The target was dihydroneopterin aldolase from Staphylococcus aureus.

Target sequence: MQDTIFLKGMRFYGYHGALSAENEIGQIFKVDVTLKVDLSEAGRTDNVIDTVHYGEVFEEVKSIMEGKAVNLLEHLAERIANRINSQYNRVMETKVRITKENPPIPGHYDGVGIEIVRENK

Starting minibinder sequence: SEERREEVKAEARELLRERAPIEREILNAARGLARPVDAEERLARQLKILDSGDDEKAAEMFAMLFNLFRRNPGPGNAERARRYLGLAAYFARR

This is the structural model for those sequences.
Amino acid sequence: MQDTIFLKGMRFYGYHGALSAENEIGQIFKVDVTLKVDLSEAGRTDNVIDTVHYGEVFEEVKSIMEGKAVNLLEHLAERIANRINSQYNRVMETKVRITKENPPIPGHYDGVGIEIVRENK
Amino acid sequence: SEERREEVKAEARELLRERAPIEREILNAARGLARPVDAEERLARQLKILDSGDDEKAAEMFAMLFNLFRRNPGPGNAERARRYLGLAAYFARR
Repeated sequence: MQDTIFLKGMRFYGYHGALSAENEIGQIFKVDVTLKVDLSEAGRTDNVIDTVHYGEVFEEVKSIMEGKAVNLLEHLAERIANRINSQYNRVMETKVRITKENPPIPGHYDGVGIEIVRENK
Repeated sequence: SEERREEVKAEARELLRERAPIEREILNAARGLARPVDAEERLARQLKILDSGDDEKAAEMFAMLFNLFRRNPGPGNAERARRYLGLAAYFARR
């Protein structure tokens, strides 16, 4: 099954990072979330209860990204994936990508970041 | 020299003050934020870093500002990005 729900380009201001300037000044983090969810039932029924409410998923991501500052993007992504997998039985797999578009490293790139994939067991 | 260092700091201070409203516009335009960015508070934190004598932290800060302005097109933003890159390089030599 290849059906997905996605939230792309969510942006949050936060103080996460291993470098002290990141912790003091803050920066914008871009988060992309892709959820494997069987959408066939909702497609037949036209009923929001038969899918995963992406507005609720946004609020879960926001709560983590705007919460207590952490050192690693990997830690943020892990917490997001675990939160979503635990709260939504319909989600079979959560993919989380977190990008620093304006990192404390000069260079010509679109950003630096990580991406993890976590199956819901 | 210390005289040159104080001249660079003075120039950096003026640049930070002049560009704080533009920085606020860029950050607030990237909506998804829980609350608007307080430009005066950010400026104060940036000036504190500049005045701290911590060159590594200053270099990190100016690299972040370089990336912010180079990724957000607008009148004068390419020049602002170049000035921040120069400051990042200057402080990174410590």

All structures and effects on binding described here were computed, and none was measured experimentally.

## Round 1

The starting design, the first reference, received L27V in helix 1, I49K in helix 2 and F66M in helix 3. It could not be placed reliably on the target, so the original contacts were unknown. The modelled interface deteriorated, and the mutations were dropped. The variant also lacked a dependable placement, leaving the loss unexplained.

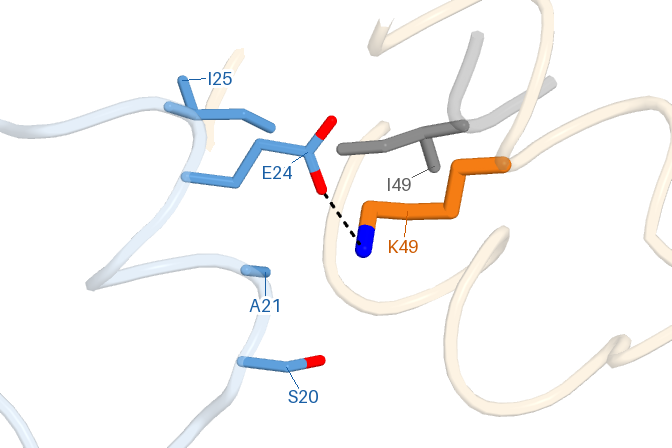
Binder mutation I49K, with the old side chain in gray, the new one in orange, and target residues S20, A21, E24 and I25 in blue. These views use one predicted model apiece and draw its polar contacts as dashes; only those that persist from model to model count as bonds in the text.

## Round 2

L33F made a binder loop residue aromatic, and A63S added a hydroxyl in helix 3, both at positions with no known contacts. The modelled interface was essentially unchanged, and the reference was kept. The binding geometry remained unresolved.

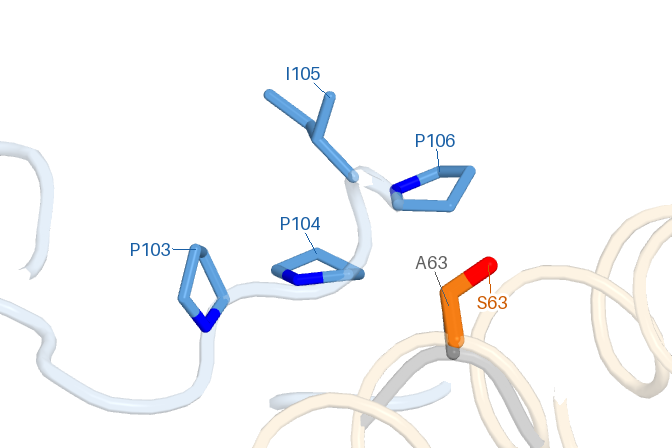
Binder mutation A63S, with target residues P103, P104, I105 and P106.

## Round 3

E60R and R70S in helix 3 and R83L in helix 4 replaced three charged binder residues whose partners were unknown. No appreciable change in the modelled interface followed, so the starting design remained the reference. New contacts could not be assigned.

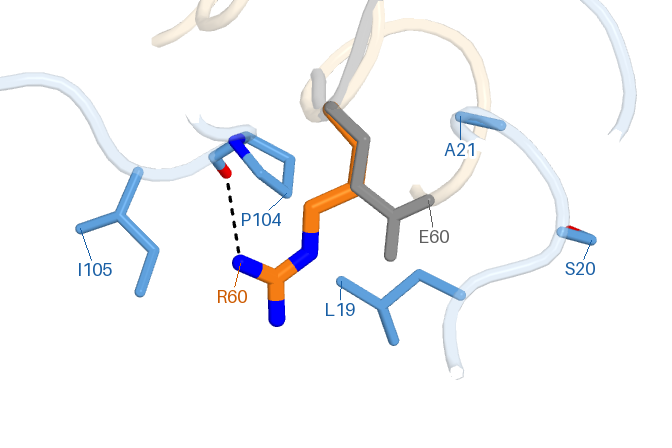
Binder mutation E60R, with target residues L19, S20, A21, P104 and I105.

## Round 4

A20E and R24E in helix 1 were combined with R71N in helix 3, again without known prior contacts. The modelled interface improved slightly, and this variant became the reference.

The binder could now be placed, with its N71 hydrogen-bonded to target N102 and the backbone of target E101. Neither new glutamate held a consistent contact. The short amide, both a donor and an acceptor, plausibly suited this target loop, but its contribution was not isolated.

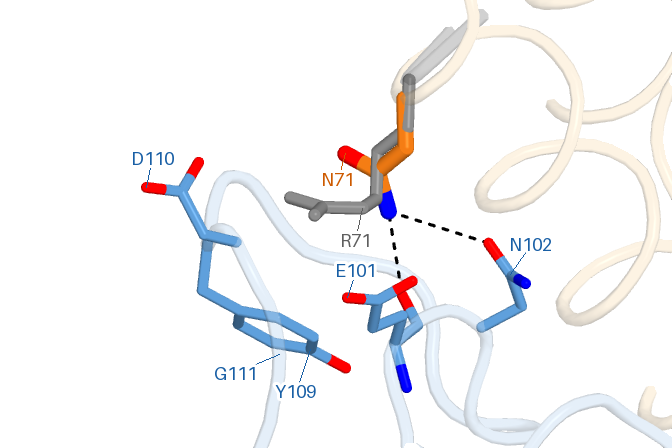
Binder mutation R71N, with target residues E101, N102, Y109, D110 and G111.

## Round 5

The binder received R31E in the loop and M61I and M64W in helix 3. R31 had grazed target R11, M61 had rested on target I25, and M64 had nestled among target A21, E22, I25, Q27 and P104. The modelled interface deteriorated, and the reference stood.

The variant had no reliable placement. Branched isoleucine or bulky tryptophan may have fitted poorly where flexible methionine could adapt, although the charge reversal could also have contributed.

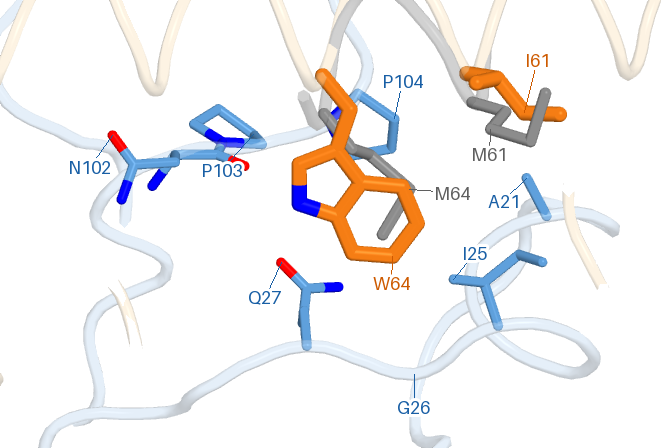
Binder mutations M64W and M61I, with target residues including A21, I25, Q27 and P104.

## Round 6

R19A in helix 1 was paired with A34S in the loop. Binder R19 had no persistent partner, while A34 had lightly brushed target K62 and E66. Together the mutations improved the modelled interface, and both were carried forward.

S34 formed a hydrogen bond to E66, on a target helix, whereas A19 made no lasting contact. A small hydroxyl donating to a carboxylate offered a likely explanation, though an indirect effect of R19A could not be excluded.

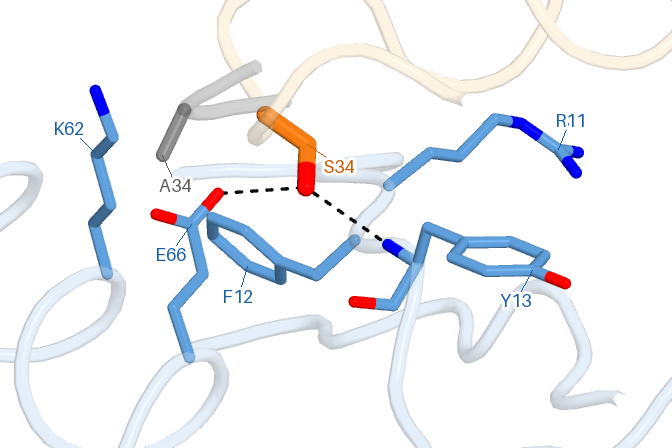
Binder mutation A34S, with target residues R11, F12, Y13, K62 and E66.

## Round 7

This round combined R42Q in helix 2 with M61K and R70N in helix 3. Binder R42 had hydrogen-bonded to target Y13 and the backbone of I25 and G26, and M61 had lain against target I25. Binder R70 had contacted target H108 and bonded to the Y109 backbone. The modelled interface deteriorated sharply, and the set was discarded.

No trustworthy binding geometry remained. The shorter amides may have failed to reach the arginines' partners, and lysine would have put a charge against hydrophobic I25.

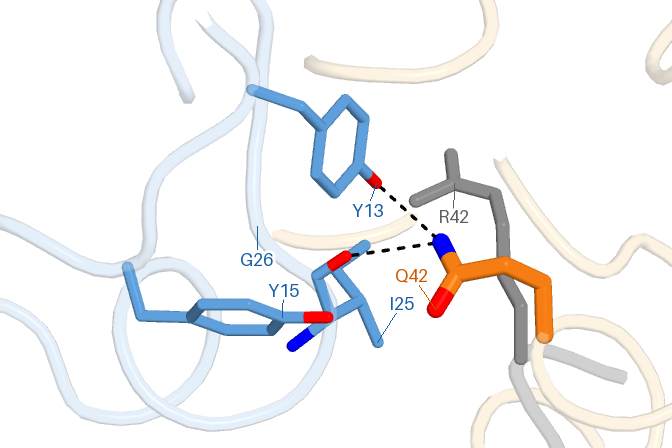
Binder mutation R42Q, with target residues Y13, Y15, I25 and G26.

## Round 8

R35W in the loop accompanied K57M and M61E in helix 3. Binder R35 had bonded to the target Y13 backbone and leaned on E66. Binder K57 had touched target A21 and formed a salt bridge with E24, while M61 had covered target I25. A large deterioration of the modelled interface resulted, and the reference was retained.

New contacts could not be established. Losing the salt bridge and placing a carboxylate near target I25 and E24 were plausible costs, inseparable from that of the tryptophan.

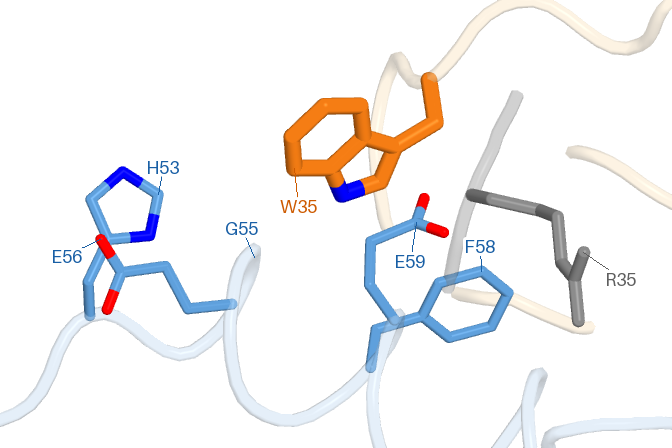
Binder mutation R35W, with the old binder superimposed on the new pose and target residues H53, G55, E56, F58 and E59.

## Round 9

A30D was made in the loop, and N67V and L68T in helix 3. Binder A30 had skimmed target R11 and I28. N67 had contacted target N102 and P103, bonding to the latter's backbone, and L68 had met target N102 through both packing and its own backbone hydrogen bond. The modelled interface held about level, and the mutations were not adopted.

D30 had no regular contact, V67 still lay against N102, and T68 kept the backbone bond. Binder N71 lost its bond to N102, while K57 gained one to target S20. Such gains and losses may have cancelled out.

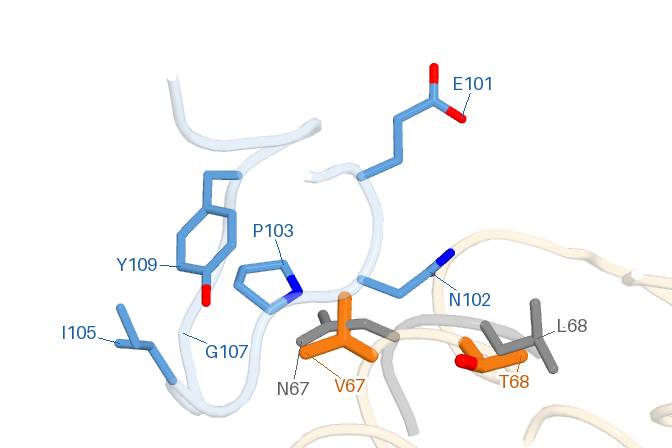
Binder mutations N67V and L68T, with target residues including E101, N102, P103 and I105.

## Round 10

S34A and N71R restored two starting residues. Binder S34 had hydrogen-bonded to target E66, and N71 to target N102 and the E101 backbone. With these reversions the modelled interface deteriorated, so S34 and N71 stayed.

A34 made a backbone hydrogen bond with target R11 and lay against F12 and Y13. R71 formed salt bridges with target E101 and D110. These apparently did not make up for the lost hydrogen bonds, perhaps because exposed charges already interact well with water.

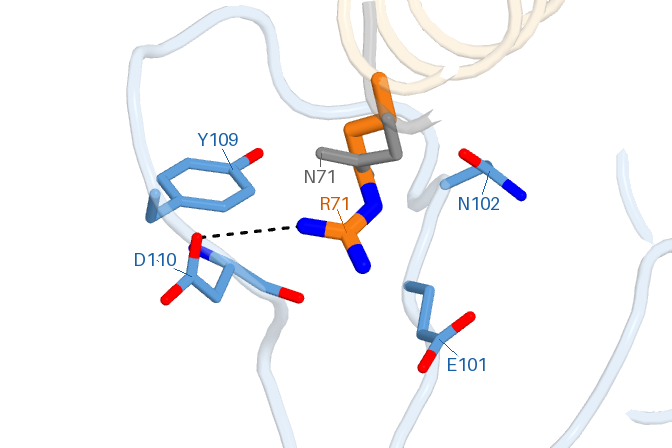
Binder mutation N71R, with target residues E101, N102, Y109 and D110.

## Round 11

L68Y and R70S altered helix 3, where binder L68 had engaged target N102, and R70 had engaged target H108 and the Y109 backbone. The modelled interface probably deteriorated, and the reference was unchanged.

Y68 stayed against N102 and bonded to the target G26 backbone, but its own backbone bond to N102 disappeared. S70 kept no stable contact, possibly being too short to reach.

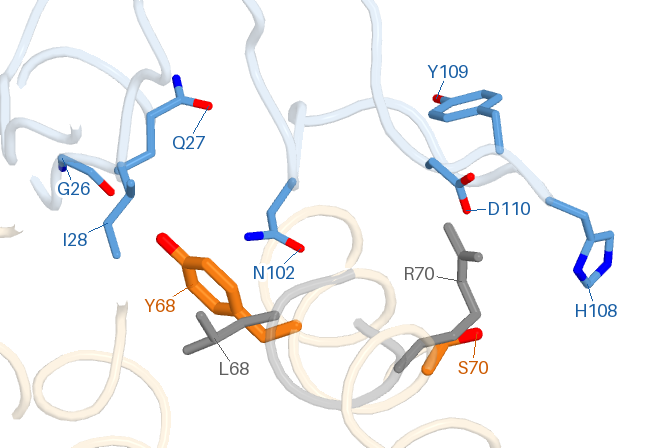
Binder mutations L68Y and R70S, with target residues including G26, N102, H108 and Y109.

## Round 12

R5Y in helix 1 and A58K in helix 3 replaced binder residues with no sustained target contact. The modelled interface improved, making this variant the reference.

Neither new side chain engaged the target, but the backbone of binder R31, G32 and S34 gained hydrogen bonds to target R11. The mutations may have acted indirectly on the fold or its placement; the contacts did not show how.

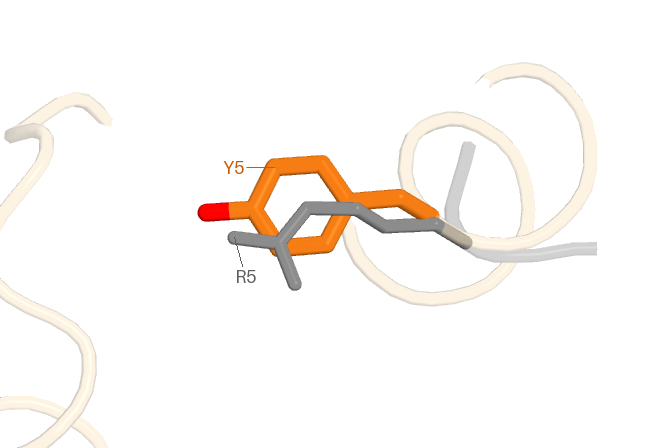
Binder mutation R5Y, with no target residue near enough to be drawn.

## Round 13

A30W and G32Q enlarged two binder loop residues. A30 had made marginal contact with target R11 and I28, and G32 had paired with R11 backbone to backbone. The modelled interface deteriorated markedly, and both mutations were rejected.

W30 lay against R11 and Q32 bonded to its backbone, but binder R31 and S34 lost their backbone bonds to it. Added bulk, or the loss of glycine's conformational freedom, may have distorted the loop.

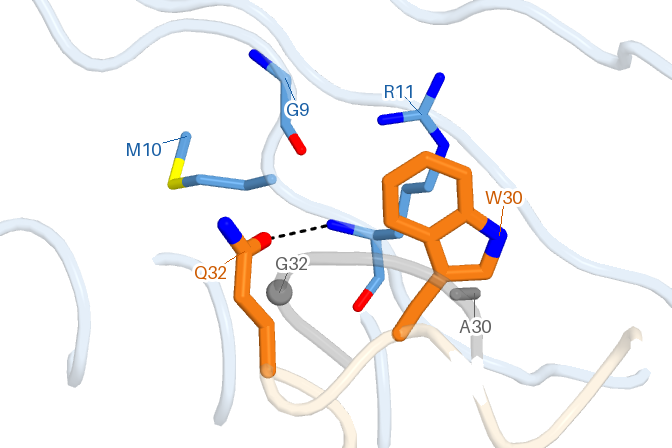
Binder mutations G32Q and A30W, with the old binder superimposed on the new pose and target residues G9, M10 and R11.

## Round 14

S34F in the loop joined E60R and M64G in helix 3. Binder S34 had contacted target R11, F12 and E66, E60 had met target L19 and A21, and M64 had sat among target A21, E22, I25, Q27 and P104. Deterioration of the modelled interface was severe, and the reference was kept.

F34 retained the R11 backbone bond but traded the E66 bond for packing against target F58 and K62. R60 reached the target P104 backbone, and G64 only grazed target N102, P103 and P104. The vacated methionine site and the lost hydroxyl were likely costs, although neither was tested alone.

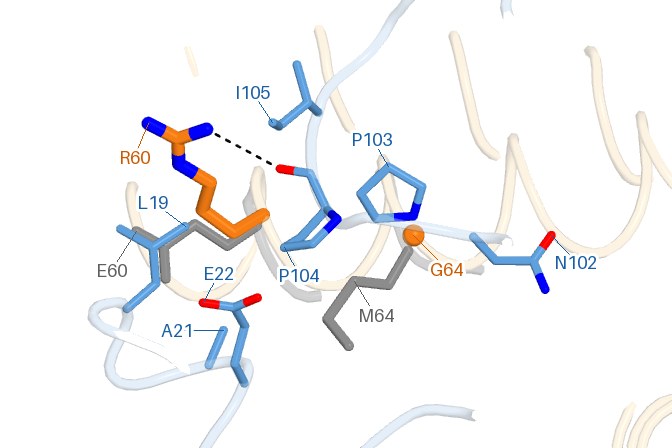
Binder mutations M64G and E60R, with target residues including L19, A21, E22 and P104.

## Final design and target preferences

The round 12 variant was the best overall, carrying R5Y, R19A, A20E, R24E, A34S, A58K and R71N. Its modelled interface was greatly improved over the start and was predicted with moderate confidence.

Final sequence: SEERYEEVKAEARELLREAEPIEEEILNAARGLSRPVDAEERLARQLKILDSGDDEKKAEMFAMLFNLFRNNPGPGNAERARRYLGLAAYFARR

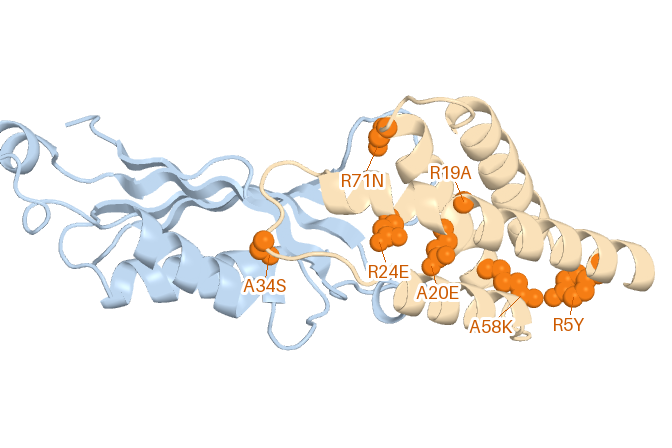
The final complex, with the target in pale blue, the binder in pale orange, and side chains differing from the start as orange spheres.

Because mutations came in groups, preferences at single positions remained inferences. The predictions favored a binder loop with small residues at positions 30 and 32, backbone bonds to target R11, and a hydroxyl at 34 for target E66. They also favored flexible hydrophobic side chains at binder positions 61 and 64, against target I25 and, for M64, P104. Around these, basic binder residues R35, R42 and K57 met target E66, Y13 and E24, respectively, and a short amide at 71 suited target E101 and N102.

Binder positions 67 and 68 tolerated valine and threonine, and changes without direct contact could help. The predictions disfavored sets of mutations that put bulky residues in the loop, charged position 61, greatly enlarged or removed the side chain at 64, or shortened R42.